# Minibinder design against a bacterial PAS domain-containing protein

The target is a bacterial PAS domain-containing protein.

Target sequence: MADDHEADRIRAQARHLLRDGTIGNTLVATSGHIDAPIAVRAPDGRLHSWFVPVTVGNQLAGFFQFQREGTYMRFSSFARRPGELAGCPAAADWLDPDRIRTHAEVRRRSDETSGTPFLTYDRTPDRLVWAVPLTDAHGGVRLVFVVGETVYAPPPEGTYD

Starting binder: MKKVYALIPKKNQVKGMDTAMENDFRVDLVLKDGKLYLQFKTEKDAKEFVKRFGKELELKLEN

Folding the sequences together gives this model.
Amino acid sequence: MADDHEADRIRAQARHLLRDGTIGNTLVATSGHIDAPIAVRAPDGRLHSWFVPVTVGNQLAGFFQFQREGTYMRFSSFARRPGELAGCPAAADWLDPDRIRTHAEVRRRSDETSGTPFLTYDRTPDRLVWAVPLTDAHGGVRLVFVVGETVYAPPPEGTYD
Amino acid sequence: MKKVYALIPKKNQVKGMDTAMENDFRVDLVLKDGKLYLQFKTEKDAKEFVKRFGKELELKLEN
């Protein structure tokens, strides 16, 4: 309930920034649709930021990121050239939890149940990934990370370099 | 990993993002301490971009 009001406020702020023409690139400024914000969780599970997708048609052209209290953090583009959607991921692969869980199946063991995906980051906040929890028959939980069709296990702590 | 930033005036940010796209530079537009920056993955990319477009876009490289 409170998160829904915050998400609505974040979405409105993203629309304002885009409409004002001060944040973004020409493609998203002219053709972008601001979709529902998604909470980004830090590795410790706390709300870190808001991911605000910008779509053009069925493709994810870019995104805004906002601090949890609503201050703009950054804008990033998936588009490679102005006016060009080639190279943009399909929006559903980034935004549809069922598609994300389906990708995670390549690493699911037969005694595991997949849980609700959540957006987090891998090592640094600019490496946004979906985490899919996998719970085994004994209640043990592990995560797999999903970025589009790429699925991998998180690196163990202390092997980051 | 060390991220490299170039300060960009607000009036130039859309053109800066478009210029980066047109020339195959991957940048994010970030807000840091109330100022807008282009964030680059490498110092090499930041230096090259600023060398080529810094006067036009009024960029200032920071580290």

All structures and binding outcomes here are computed predictions rather than measurements.

## V14Y, D28Y and V30W

Binder V14, in the first helix, packs against target N25. On the second strand, D28 forms a salt bridge with target R74 and hydrogen-bonds to S76, while V30 grazes target Y72, M73 and R74. With all three made aromatic, the candidate is predicted to bind more weakly than the starting design, which remains the parent sequence. No reliable pose emerges. Crowding and the lost charge are both plausible causes.

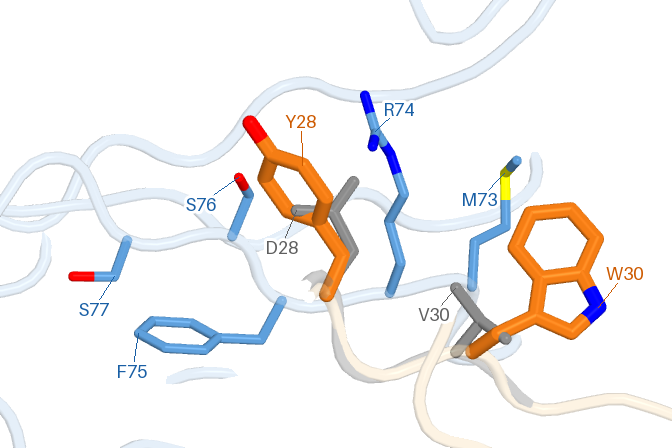
D28Y and V30W overlaid on the parent's pose beside target M73 to S77, with old side chains gray, new ones orange and target residues blue. Dashes in these pictures mark polar contacts in a single prediction; some don't hold up in repeat predictions, and the text doesn't count them.

## Q13Y

Binder Q13, in the first helix, hydrogen-bonds to the backbone of target T22 and G24 and packs against T22 and I23. The swap is predicted to weaken binding. Tyrosine's placement is uncertain, but this parent may depend on glutamine's hydrogen bonds.

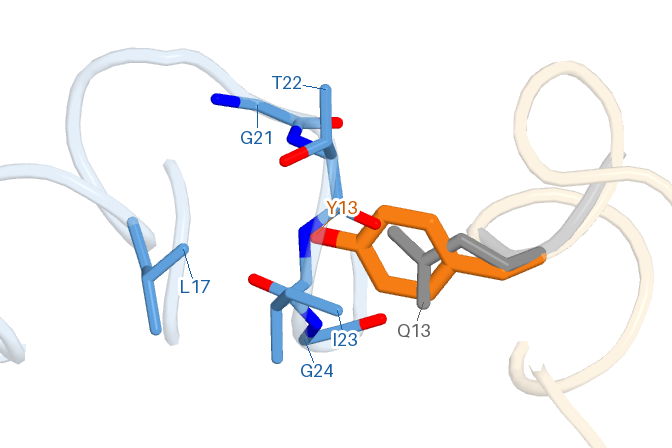
Q13Y overlaid on the parent's pose near target G21 to G24.

## M1W, D28V and L29F

Binder M1 brushes target R127, and D28 pairs with target R74 and S76. L29 packs against target I23 and makes backbone hydrogen bonds to Y72 and F75. Predicted binding is weaker, with no dependable pose. Valine cannot keep the salt bridge, though either larger residue could also contribute.

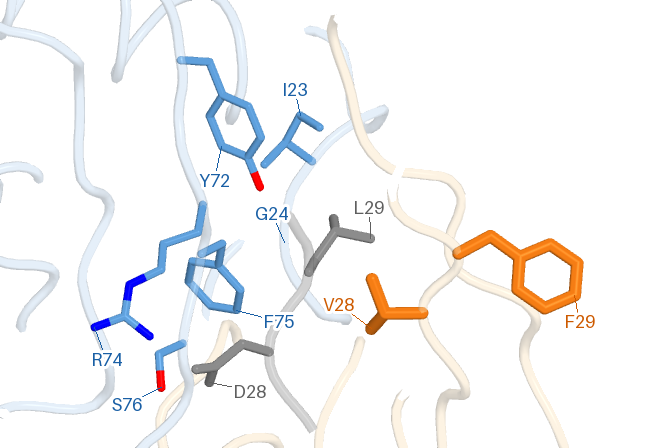
L29F and D28V overlaid on the parent's pose near target I23, Y72 and R74 to S76.

## D28N

This swap removes the charge from binder D28, the partner of target R74 and S76, while keeping its shape. The candidate is predicted to bind more weakly, and its pose is unresolved. Since asparagine can still hydrogen-bond, the salt bridge is probably what matters.

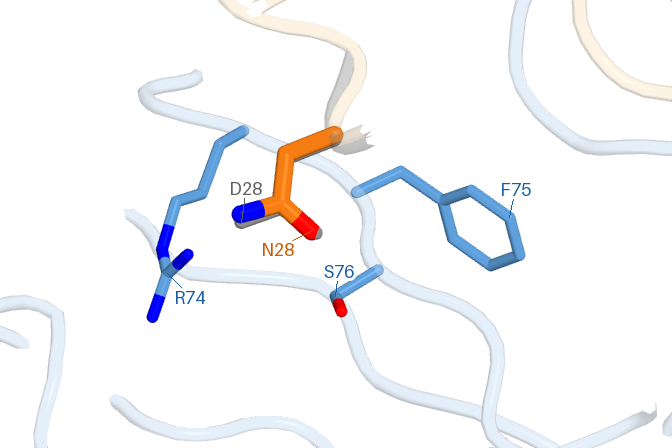
D28N overlaid on the parent's pose beside target R74, F75 and S76.

## Q13T, R26F and D28W

Binder Q13 bonds to the backbone of target T22 and G24, and loop residue R26 to that of target S77 and A79. D28 pairs with target R74. Together the swaps are predicted to weaken binding. The model finds no convincing arrangement, perhaps because three polar anchors change at once.

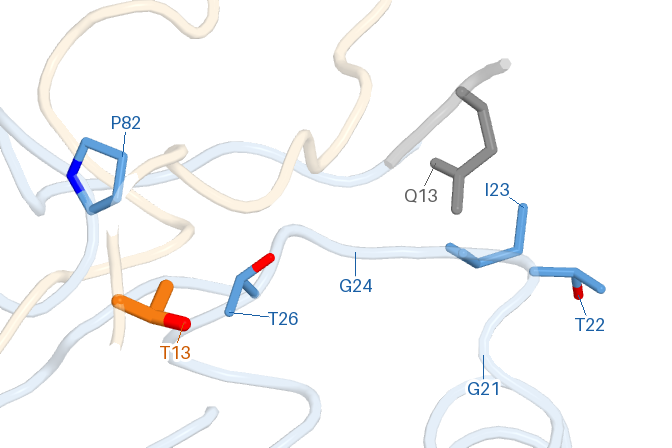
Q13T overlaid on the parent's pose near target G21 to G24.

## Q13R, V14I and M21L

All three sit in the binder's first helix. Q13 contacts target T22 to G24, V14 touches target N25, and M21 lies against target N25 and A79 to P82. Predicted binding is essentially unchanged, so the parent sequence stays.

R13 bonds to the backbone of target G21 and T22, I14 reaches target G24 as well as N25, and L21 keeps methionine's partners. Binder K10 loses target T22. Similar chemistry seems to preserve most of the fit.

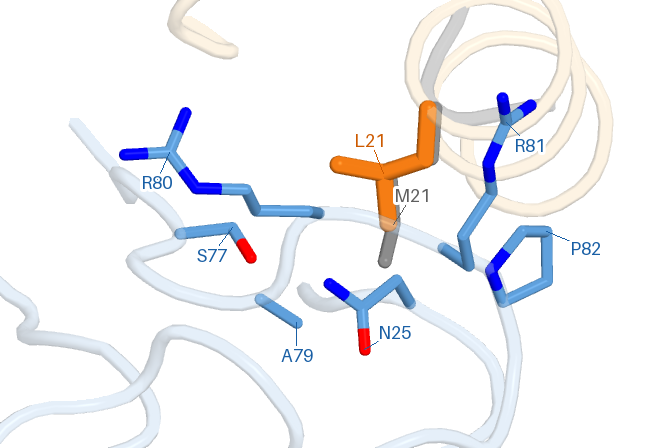
M21L beside target N25 and A79 to P82.

## K10Q, Q13V and R26L

Binder K10, in a loop, rests on target T22. Q13 and R26 hydrogen-bond to the target backbone, at T22 and G24 and at S77 and A79 respectively. This candidate is predicted to bind more weakly and has no trustworthy pose. Valine and leucine side chains cannot supply those bonds, which may explain the decline.

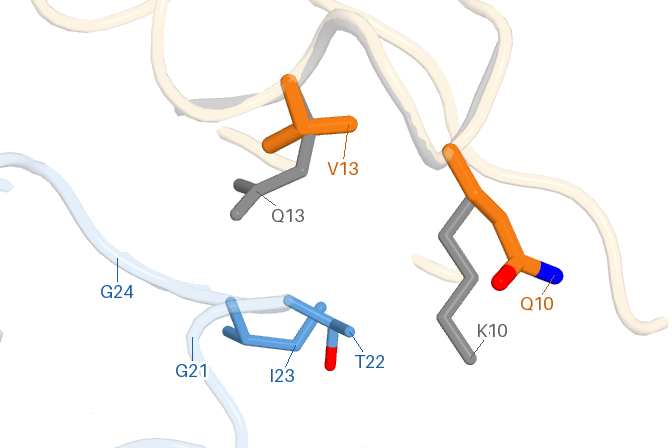
K10Q and Q13V overlaid on the parent's pose near target G21 to G24.

## M1E, L29F and L31S

Binder M1 only skims target R127. L29 and L31 pack against target I23 and Y72 respectively, and pair through their backbones with target F75 and M73. Weaker binding is predicted, without a settled pose. Changing both leucines may disturb the strand pairing.

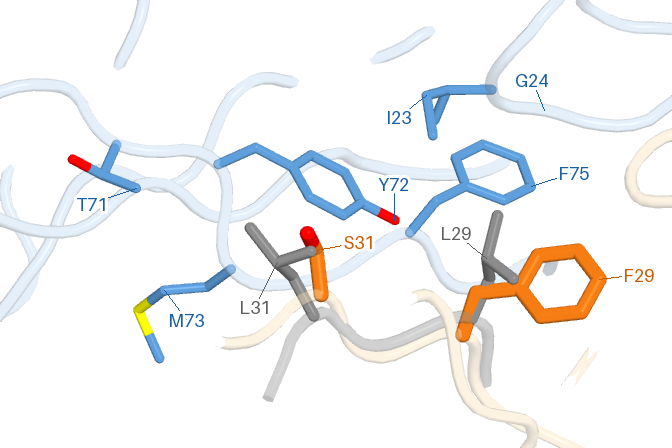
L29F and L31S overlaid on the parent's pose near target I23, Y72, M73 and F75.

## E22K, R26L and L31I

Binder E22 packs against target P82, R26 bonds to the backbone of target S77 and A79, and L31 lies against target Y72. The combination is predicted to weaken binding. Its pose is uncertain, leaving the charge reversal, the lost hydrogen bonds and the altered branching all as possible causes.

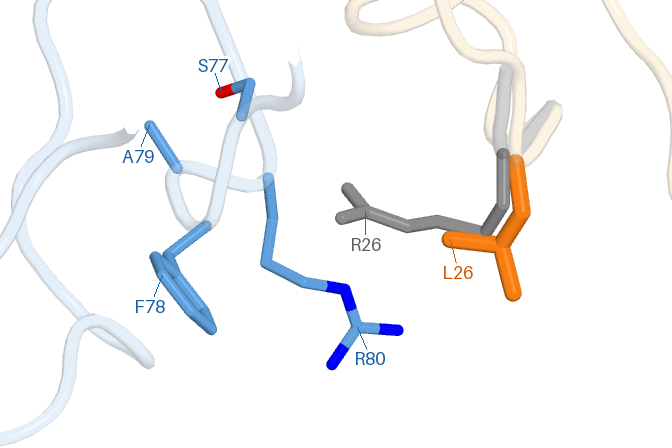
R26L overlaid on the parent's pose beside target S77 to R80.

## V30L

Binder V30 makes only glancing contact with target Y72, M73 and R74. With leucine, the candidate is predicted to bind more weakly. No firm pose is available to explain this, though valine's preference for strands may help hold the binder's edge in shape.

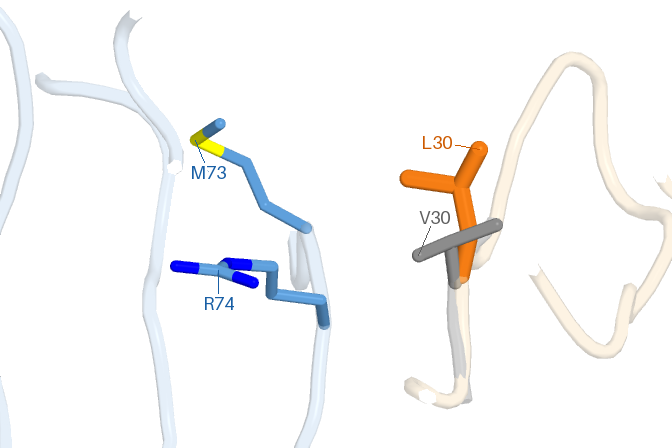
V30L overlaid on the parent's pose beside target M73 and R74.

## Q13R, M21G and D45E

Binder Q13 contacts target T22 to G24, and M21 covers target N25 and A79 to P82. D45, in the second helix, has no lasting target contact. Predicted binding weakens, and the pose is unclear. Glycine is a likely cause, since it removes a broadly packed side chain and tends to destabilize helices, but it is not tested alone.

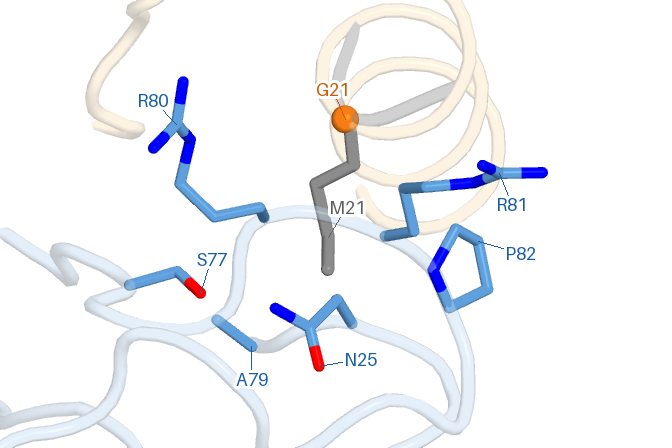
M21G overlaid on the parent's pose near target N25 and A79 to P82.

## D18G

Binder D18, in the first helix, hydrogen-bonds to both the side chain and backbone of target T26 and packs against T26 and P82. Removing its side chain is predicted to weaken binding. No reliable complex forms in the model, suggesting that these bonds help position the helix.

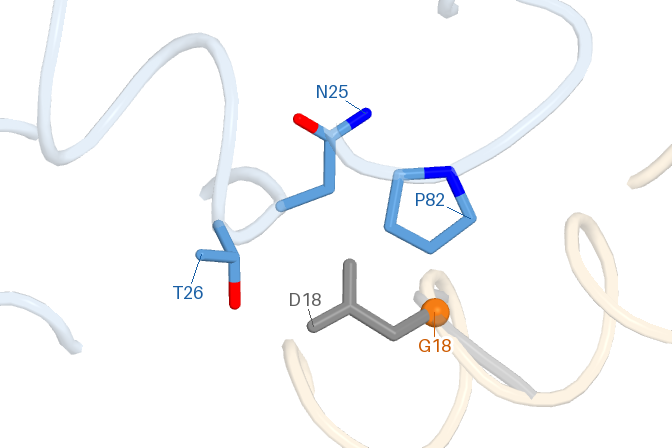
D18G overlaid on the parent's pose beside target N25, T26 and P82.

## L31N

Binder L31 packs against target Y72 and shares a backbone hydrogen bond with M73. This candidate is predicted to bind far more tightly and becomes the parent sequence.

N31 keeps both contacts, adds packing against target M73 and hydrogen-bonds to the backbone of Y72. Its amide probably satisfies an exposed backbone group at the target's strand edge, which leucine's side chain cannot do.

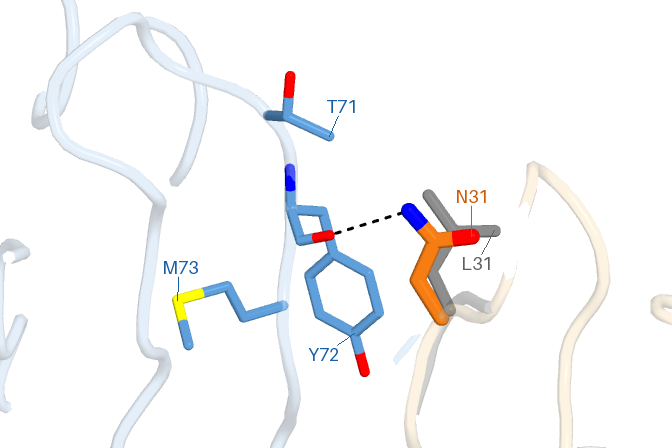
L31N beside target T71, Y72 and M73.

## D18N

Binder D18, bonded to target T26 and packed against P82, becomes a neutral amide. The swap is predicted to weaken binding greatly and is dropped.

N18 loses both partners and bonds to the backbone of target G24 instead. Binder Q13 loses its contacts with target T22 to G24, while V14 gains target G21, suggesting that the helix shifts. Given the glycine result too, the T26 site appears to need a carboxylate.

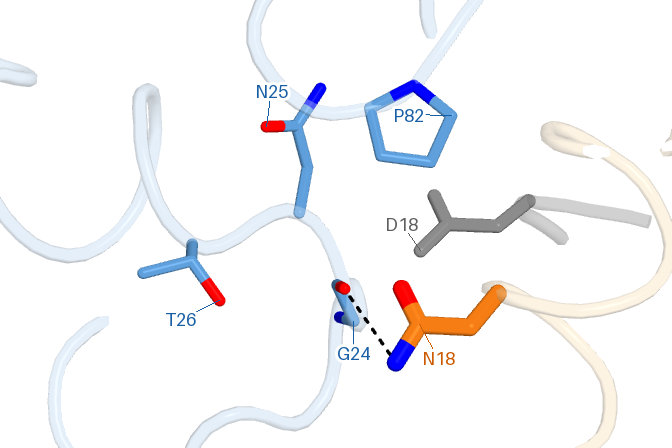
D18N near target G24, N25, T26 and P82.

## V4R, E22A and L36M

Binder V4, in a loop, has no lasting target contact. E22 packs against target P82, and L36, on the third strand, against target I23. The candidate is predicted to bind more tightly, and all three swaps enter the parent sequence.

M36 packs against target Y72 instead, A22 still touches target P82, and R4 has no stable partner here. Binder Q13 loses its hydrogen bonds and its packing on target I23. Flexible methionine may suit the aromatic ring, but these contacts do not clearly explain the gain.

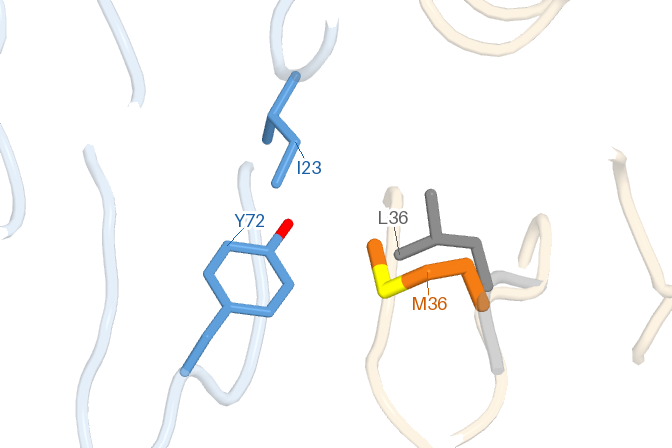
L36M near target I23 and Y72.

## Q13R, V14K and M21G

Binder Q13 now only grazes target T22 to G24. V14 packs against target T22, N25 and T26, and M21 against target N25 and A79 to P82. Much weaker binding is predicted, so the parent sequence stays. With no credible pose, the likeliest explanation is the loss of nonpolar packing at two positions on the helix.

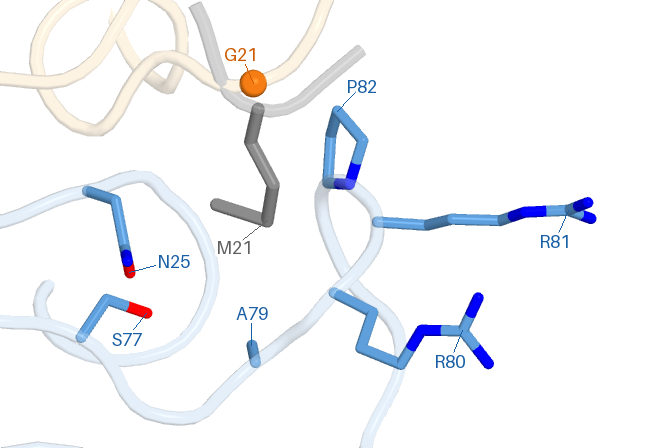
M21G overlaid on the parent's pose beside target N25 and A79 to P82.

## Q13K, A22E and N31K

Binder Q13 lightly touches target T22 to G24, A22 rests on target P82, and N31 bonds to the backbones of target Y72 and M73. These swaps are predicted to weaken binding sharply and are not kept.

K31 retains the strand pairing but loses the bond to target Y72 and the packing on M73. K13 skims target T22, and E22 makes a backbone hydrogen bond to target R81. Binder Q39 gains target R74 and D126, while K10, V14 and M17 each lose a contact. Losing N31 is a plausible cause, given its earlier effect alone.

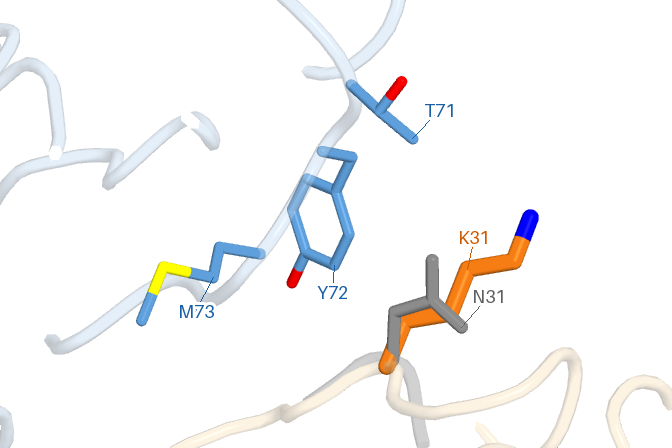
N31K beside target T71, Y72 and M73.

## Q13Y, V14I and A22E

Binder Q13 has little contact with target T22 to G24, V14 packs against target T22, N25 and T26, and A22 touches target P82. This combination is predicted to strengthen binding and becomes the parent sequence.

Y13 packs against target T22 and I23, and I14 against target T22 and N25. The restored E22 touches target P82 and makes a backbone hydrogen bond to R81. Tyrosine alone weakened predicted binding earlier, but the glutamine it replaces here has already lost its hydrogen bonds, so extra packing may now pay. No single swap can be credited.

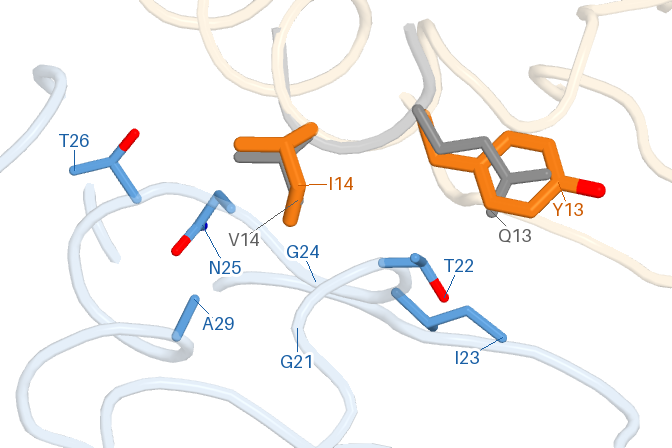
V14I and Q13Y near target G21 to T26.

## I14K, M21G and M36Y

Binder I14 packs against target T22 and N25, M21 against target N25 and A79 to P82, and M36 against target Y72. The candidate is predicted to bind far more weakly and is set aside.

K14 touches only target G24, G21 of the binder scarcely reaches target R80 to P82, and Y36 keeps target Y72. Binder K10, Y13 and M17 also lose contacts. The helix probably loosens without its nonpolar side chains.

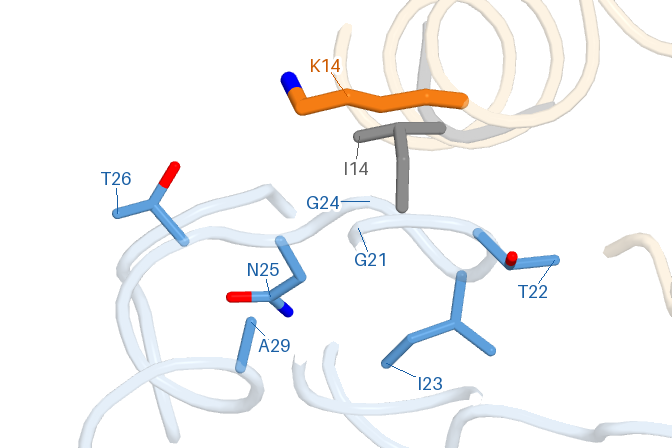
I14K near target G21 to T26.

## The resulting design

The best design carries V4R, Q13Y, V14I, L31N and L36M. It is predicted to bind far more tightly than the starting design, with a confidently modelled interface.

Final binder: MKKRYALIPKKNYIKGMDTAMENDFRVDLVNKDGKMYLQFKTEKDAKEFVKRFGKELELKLEN

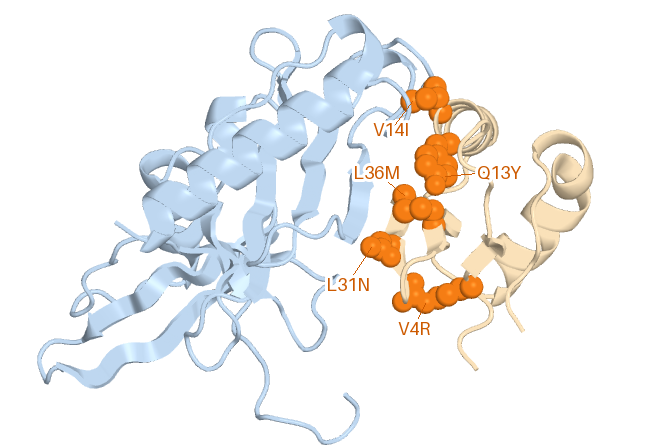
The final complex, with the target pale blue, the binder pale orange and side chains that differ from the start as orange spheres.

## What the target wants from a binder

The predictions favor a binder strand that pairs with target M73 and F75 through the backbones of positions 31 and 29. Asparagine at binder position 31, bonded to the backbone of target Y72, gives the clearest single gain. Aspartate is favored at 28, facing target R74 and S76, and valine over leucine at 30. In the final model, binder M36 packs against target Y72, Q39 bonds to target R74, and R4 forms a salt bridge with target D126, though their separate contributions are unknown.

On the binder's helix, the predictions favor aspartate at 18 for target T26, valine or isoleucine at 14 for target N25, and methionine, or possibly leucine, at 21 for the target loop from A79 to P82. Binder M17 packs between target N25 and F75. Tyrosine at 13 suits target T22 and I23 only in the later sequence context.

The predictions argue against neutralizing binder D18 or D28, even with asparagine. Glycine at 21, lysine at 14 or 31, and nonpolar residues at 26 also look best avoided, although they appear only in combination with other swaps.